The target was a cell wall / vacuolar inhibitor of fructosidase 2-like protein from Magnolia sinica, possibly represented by a single domain. Its site was a largely helical surface mixing hydrophobic, polar and charged side chains, and the binder was a 65-residue minibinder of two helices joined by a loop.

Target sequence: MRILPISLLVVLLYISQSSASLPIEKDANLIRETCNHTSYHHLCVYSLQSDPRSYTANVSGLAMISIELARANATDTLLYISMLLKKSAGELMNRSLDTCYNEYELAIDRFNEGIEEYHSKEYSDIGQLVVDAAGMAETCEEEFKFYNLKSPLTQRNRLLRQLSNIAADIVWILR

Starting binder: DDEEEEEEEEAMEMAIEFLAEFLEMIEELLNSSGGGPPSPEEIAREFRFIIILAKLLMIMELEEQ

The two are predicted to dock like this:
């Protein structure tokens, strides 16, 4: 069992509760209704609510915001991979991390393409672009499994897949 | 019940790992003298996802009770 400093987690949850302690009178009905079409209802709601634009967006705006959230998450993971590569963790580990770095760059390119298609009002390909990005997180995780390595990115790959699937599900509503 | 336990375990695993990695980023920033990654702005962006995961975990704990 992993030991987490419970006092730190309690402080973070307290800060999170205090930030949301004033009920914001915003119309979240569309966010919840939209997220009911996704495989990750609660994650969808909380991720969209983290962006204040979500409270005044229509469904197409929510799709765009969900793509931006997935891109932001991928960008943060790219940063973390670069930090791991600085530490020189062995030849197979570094080779696997280099593969993951490239996969996350490709994922970010797919999200950027999806956002460009959104602004051009061409929605038909956006879902596939986002699904491709989720596949790149899968490819990264499988690299470690192939070499019998403990992946340092399992939870990041899981979150990107979930955020990407949320975005794809919302985009599919627009079709 | 097996699906609920798996979802709670997944959310717990994600929250724990992201928090540990966030602390790693802070340590790297404090020990670094350069302007390379991570920057304070990059670390602050990571905090958003920690808050999202903390809220997800909190709701799952409440629904379990």
């Amino acid at each position: 069992m992993r030991i987490l400093p419970i006092s730190l987690l309690v402080v973070l949850l307290y800060i999170s509760q205090s930030s949301a302690s004033l009920p914001i009178e915003k119309d979240a009905n569309l966010i919840r209704e939209t997220c009911n079409h996704t495989s990750y209802h609660h994650l969808c709601v909380y991720s969209l609510q983290s962006d204040p634009r979500s409270y005044t967006a229509n469904v197409s705006g929510l799709a765009m915001i969900s793509i931006e959230l997935a891109r932001a998450n991928a960008t943060d993971t790219l940063l973390y991979i670069s930090m791991l590569l600085k530490k020189s963790a062995g030849e197979l580990m570094n080779r696997s991390l280099d593969t993951c770095y490239n996969e996350y760059e490709l994922a970010i390119d797919r999200f950027n393409e999806g956002i460009e298609e959104y602004h051009s009002k061409e929605y038909s390909d956006i879902g596939q672009l986002v699904v491709d990005a989720a596949g790149m997180a899968e490819t990264c995780e499988e690299e470690f499994k192939f070499y019998n390595l403990k992946s340092p990115l399992t939870q990041r790959n899981r979150l990107l897949r979930q955020l990407s699937n949320i975005a794809a599900d919302i985009v599919w509503i627009l079709r | 019940d097996d699906e609920e336990e798996e979802e709670e375990e997944e959310a717990m695993e994600m929250a724990i790992e992201f928090l540990a990695e966030f602390l790693e980023m802070i340590e790297e920033l404090l020990n670094s003298s350069g302007g390379g990654p991570p920057s304070p702005e990059e670390i602050a962006r990571e905090f958003r996802f920690i808050i999202i995961l903390a809220k997800l975990l909190m709701i799952m704990e409440l629904e379990e009770q």

All structures and binding effects described here were computed, and none was measured. Each variant carried one replacement in the binder and was compared with the incumbent, the best design up to that point, which was initially the starting binder.

With E17P, the modelled interaction got weaker. Pro17, in the binder's first helix, lay against target Gln155 as the glutamate had. However, binder Glu10 and Glu21 stopped packing against target Arg158 and Arg156, respectively, and binder Glu24 lost its hydrogen bond to target Tyr80. New contacts from binder Glu4 and Glu7 to target His42 and His41 did not compensate. Proline lacks a backbone amide hydrogen and may have distorted the helix.

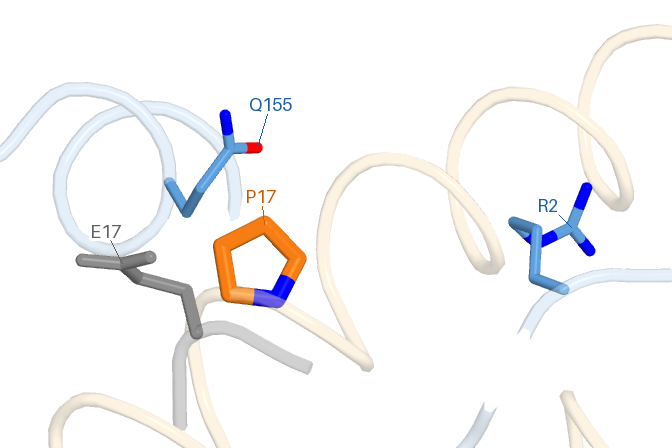
E17P beside target Arg2 and Gln155, with the old side chain gray, the new one orange and target residues blue, as in all close-ups. Dashes in these pictures mark polar contacts in a single prediction; the discussion ignores those that don't recur across predictions.

I52H was predicted to diminish binding greatly. Ile52, in the binder's second helix, had nestled against target Tyr46, Ser47 and Ser50, whereas the histidine variant could not be placed reliably. A flat, polar ring was probably a poor substitute for the branched hydrocarbon.

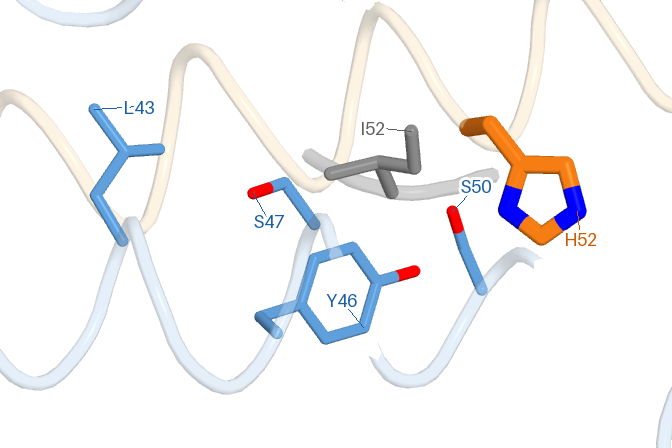
I52H with target Leu43, Tyr46, Ser47 and Ser50.

E21K made the modelled interaction much weaker. Glu21, in the binder's first helix, had rested against target Tyr80 and Arg156 and formed a salt bridge with the arginine. Lysine left the binding mode uncertain, plausibly because it brought a positive charge up to another.

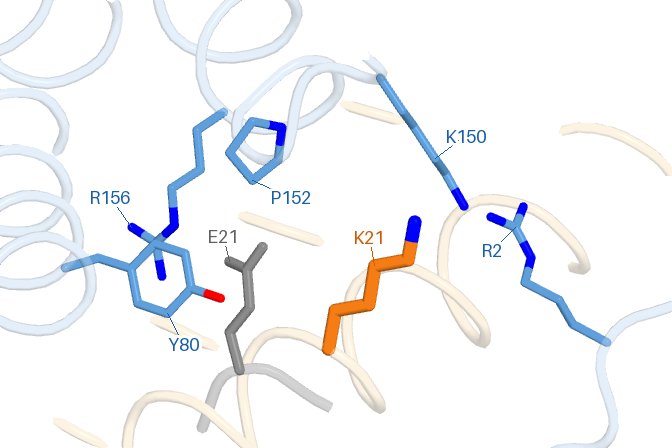
E21K laid onto the earlier design's pose, with target Arg2, Tyr80, Lys150, Pro152 and Arg156.

A large drop in predicted binding followed I52L, and no dependable arrangement of the complex emerged. Leucine matches isoleucine in size and hydrophobicity but branches one carbon farther from the backbone, so the fit against target Tyr46, Ser47 and Ser50 appeared to depend on shape.

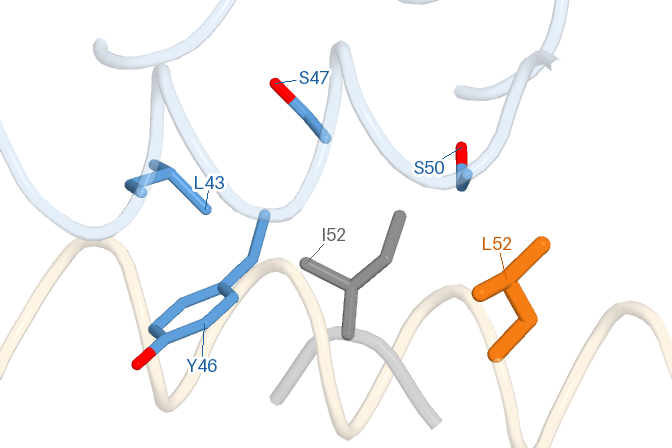
I52L laid onto the earlier design's pose, with target Leu43, Tyr46, Ser47 and Ser50.

For I52F, the modelled interaction was also far weaker, again without a trustworthy placement. Phenylalanine offered more hydrophobic surface, but its rigid ring presumably could not follow the contour that isoleucine had filled beside target Tyr46.

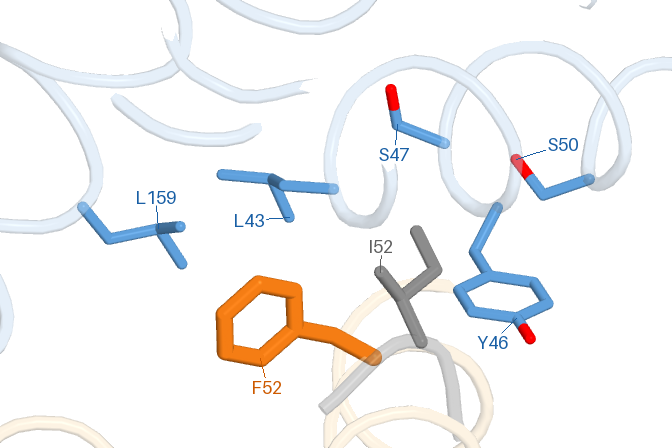
I52F laid onto the earlier design's pose, with target Leu43, Tyr46, Ser47, Ser50 and Leu159.

E21D was predicted to diminish binding. Asp21 kept the salt bridge to target Arg156 and added a hydrogen bond to Tyr80, but no longer packed against the arginine. Binder Phe18 also parted from target Gln155, and binder Pro38 from target Met83. Negative charge alone was thus insufficient, and the shorter side chain may have forced a less favorable seating.

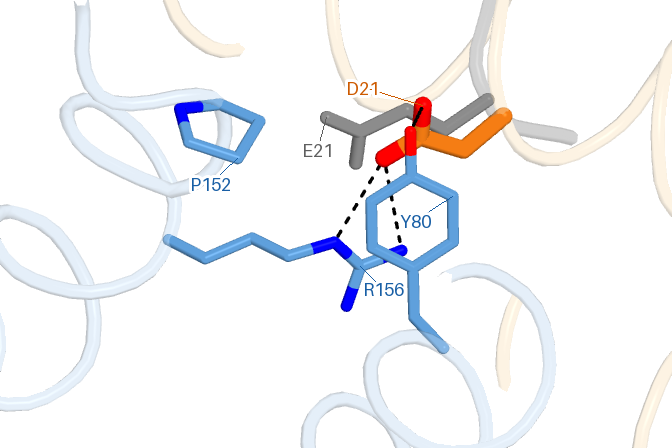
E21D with target Tyr80, Pro152 and Arg156.

The modelled interaction got much weaker with R48E. Arg48, in the binder's second helix, had leaned on target Leu69, and the glutamate variant had no well-defined position on the target. That contact did not readily explain so large a loss, although adding negative charge to an already acidic binder may have contributed.

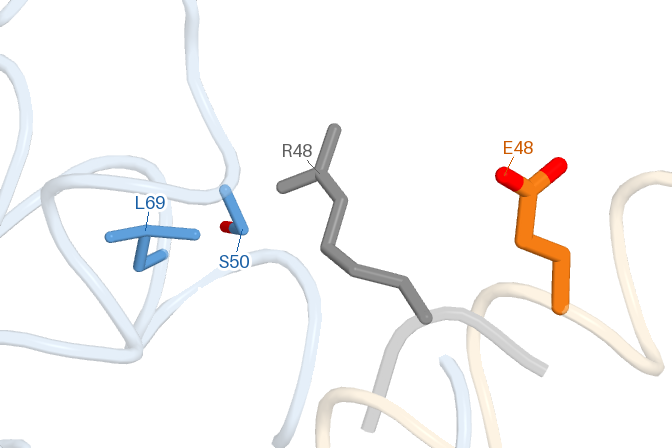
R48E laid onto the earlier design's pose, with target Ser50 and Leu69.

L53Y sharply diminished predicted binding. Leu53, also in the binder's second helix, had made a hydrophobic contact with target Leu159. With tyrosine the complex could not be modelled with confidence, perhaps because the larger ring and its hydroxyl crowded this patch.

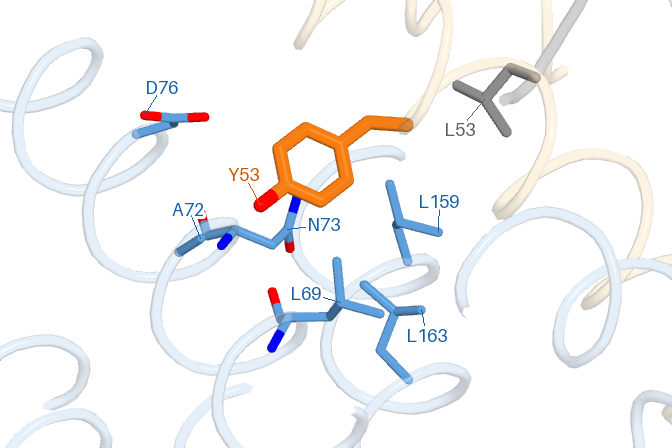
L53Y laid onto the earlier design's pose, with target Leu69, Ala72, Asn73, Asp76, Leu159 and Leu163.

After E24K, the modelled interaction was far weaker and its geometry uncertain. Glu24, in the binder's first helix, had hydrogen-bonded to target Tyr80 and formed a salt bridge with Lys87. Reversing the charge would be expected to turn that attraction into repulsion and remove an acceptor for the tyrosine hydroxyl.

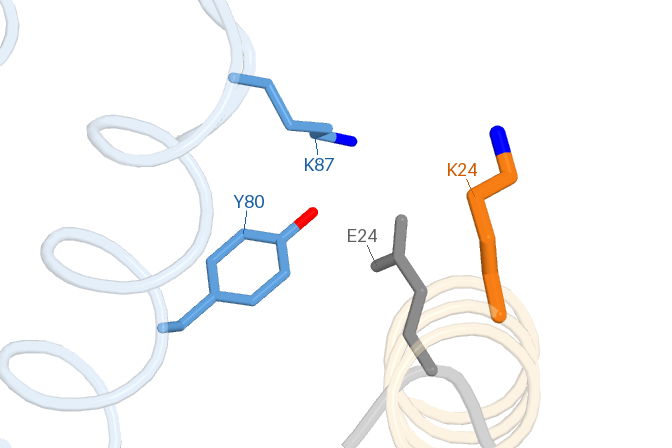
E24K with target Tyr80 and Lys87.

E21Q was predicted to boost binding, and this variant became the incumbent. Gln21 retained the packing against target Tyr80 and Arg156, exchanged the salt bridge for a hydrogen bond to the arginine, and formed another to the backbone of target Pro152. Elsewhere, binder Glu24 settled against target Tyr80, and binder Ile59 against target His42. Glutamine has the reach of glutamate, but its amide can donate as well as accept hydrogen bonds. Together with the aspartate and lysine variants, this suggested that length and hydrogen bonding mattered more than negative charge, while positive charge was poorly tolerated.

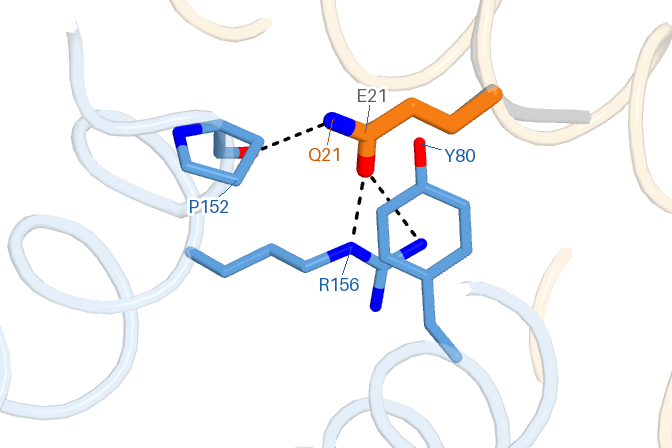
E21Q with target Tyr80, Pro152 and Arg156.

M25L left the modelled interaction essentially unchanged, and the incumbent was kept. Leu25, in the binder's first helix, covered target Tyr80 and Met83 just as methionine had, so either hydrophobic side chain seemed adequate.

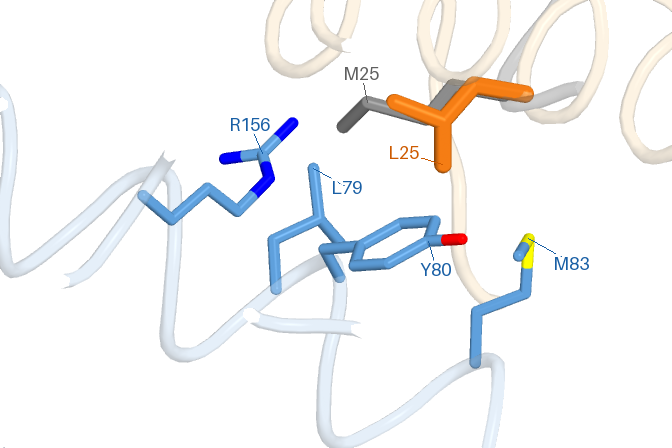
M25L with target Leu79, Tyr80, Met83 and Arg156.

M14Y was predicted to diminish binding substantially. Met14, in the binder's first helix, had spanned target Gln155, Arg158 and Leu159, whereas tyrosine reached only Gln155. The binder shifted, losing the salt bridge from its Glu13 to target Arg158, the packing of its Gln21 against Arg156 and the hydrogen bond from its Glu24 to Tyr80. A stiff ring probably could not follow the path of the flexible methionine.

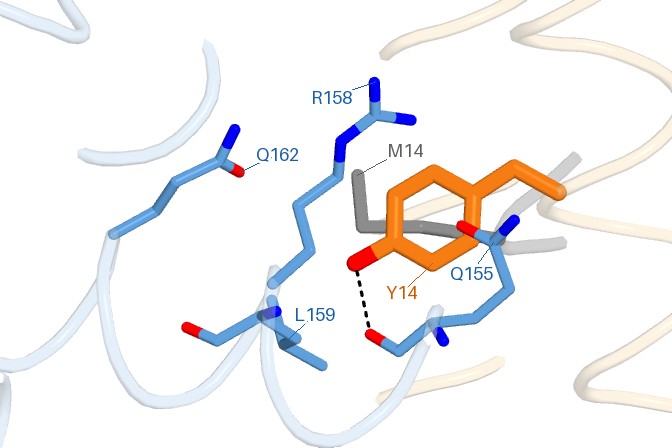
M14Y with target Gln155, Arg158, Leu159 and Gln162.

With L56V, the modelled interaction got stronger, and the replacement was carried forward alongside E21Q as the new incumbent. Leu56, in the binder's second helix, had touched target His42 and Leu43, and valine kept both while adding Tyr46. Binder Phe49 gained contact with target Leu159, and binder Met60 with target His42, although binder Arg48 stopped packing against target Ser50 and Leu69. The smaller side chain may have let the helix sit more snugly.

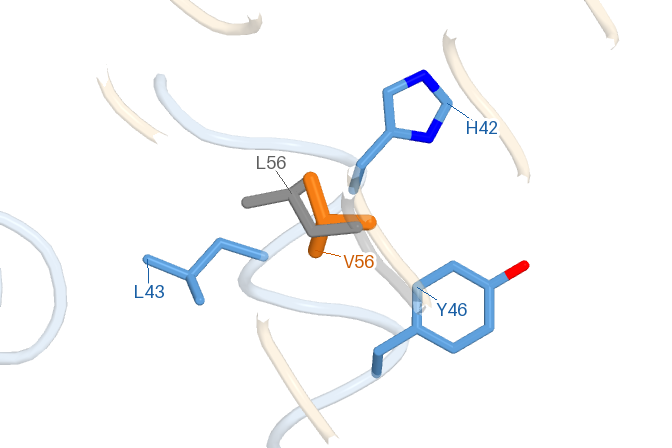
L56V with target His42, Leu43 and Tyr46.

I52H, repeated on this incumbent, again made the modelled interaction far weaker. The isoleucine contacts with target Tyr46, Ser47 and Ser50 gave way to an unreliable placement, so shrinking nearby binder residue 56 had apparently not made histidine acceptable.

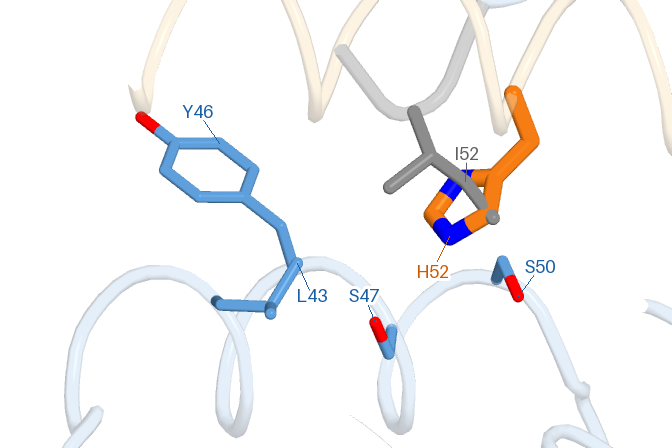
I52H in the Gln21 and Val56 background, with target Leu43, Tyr46, Ser47 and Ser50.

Predicted binding diminished with P38E. Pro38, in the binder's connecting loop, had rested on target Met83, while glutamate found no lasting partner on the target. The replacement removed a small hydrophobic contact and may also have loosened the loop.

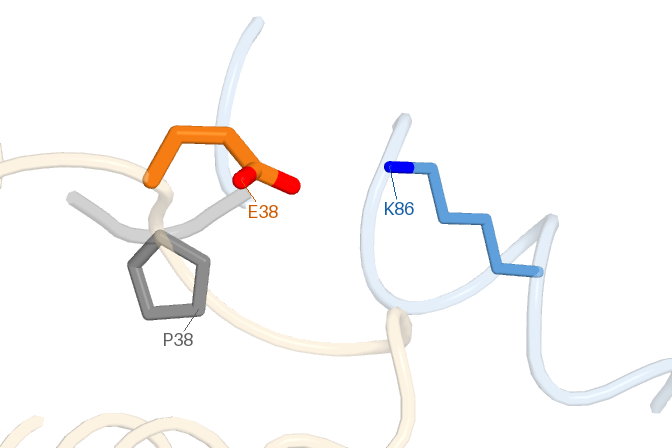
P38E with target Lys86, the old binder laid onto the new pose.

M14F made the modelled interaction much weaker. Like tyrosine, phenylalanine met target Gln155 but not Arg158 or Leu159. Also lost were the hydrogen bond from binder Glu10 to target Gln162, the salt bridge from binder Glu13 to target Arg158 and the contact of binder Glu17 with target Gln155. Since phenylalanine has no hydroxyl, the aromatic ring itself was the likely problem in both variants.

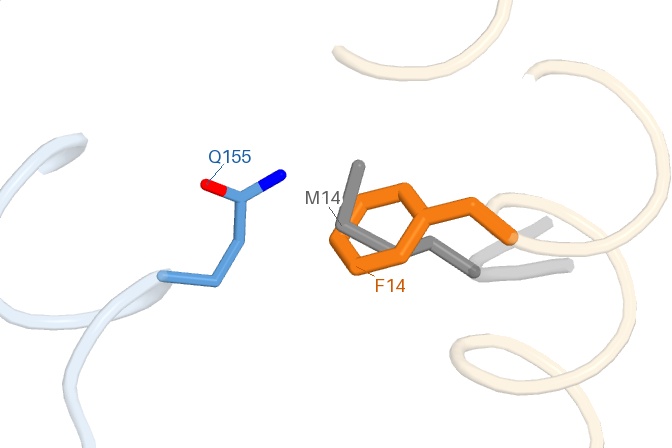
M14F with target Gln155, the old binder laid onto the new pose.

The best design overall combined E21Q and L56V. Its interface was modelled with confidence, and its predicted binding was far stronger than that of the starting binder.

Final binder: DDEEEEEEEEAMEMAIEFLAQFLEMIEELLNSSGGGPPSPEEIAREFRFIIILAKVLMIMELEEQ

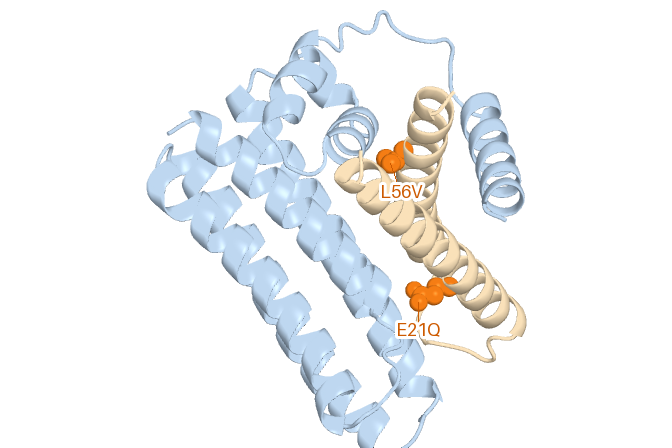
The whole final complex, with the target pale blue, the binder pale orange and side chains that differ from the start shown as orange spheres.

Overall, the predictions favored closely fitted aliphatic side chains on the binder's second helix: Ile52 against target Tyr46, Ser47 and Ser50, the compact Val56 against His42, Leu43 and Tyr46, and leucine over tyrosine at position 53. Binder Phe49 and Phe18 both contacted target Leu159, but neither was varied. On the first helix, the predictions favored flexible Met14 across target Gln155, Arg158 and Leu159, a glutamine at position 21 to hydrogen-bond with target Arg156 and the Pro152 backbone, and acidic Glu24 facing target Tyr80 and Lys87. Methionine or leucine served at binder position 25, and the loop was better with Pro38 against target Met83.

The binder changes predicted to be worth avoiding were rings at position 14 or 52, tyrosine at 53, leucine at 52, lysine at 21 or 24, aspartate at 21, glutamate at 38 or 48, and proline at 17. In these models the target rewarded side chains of matching shape and reach over added bulk.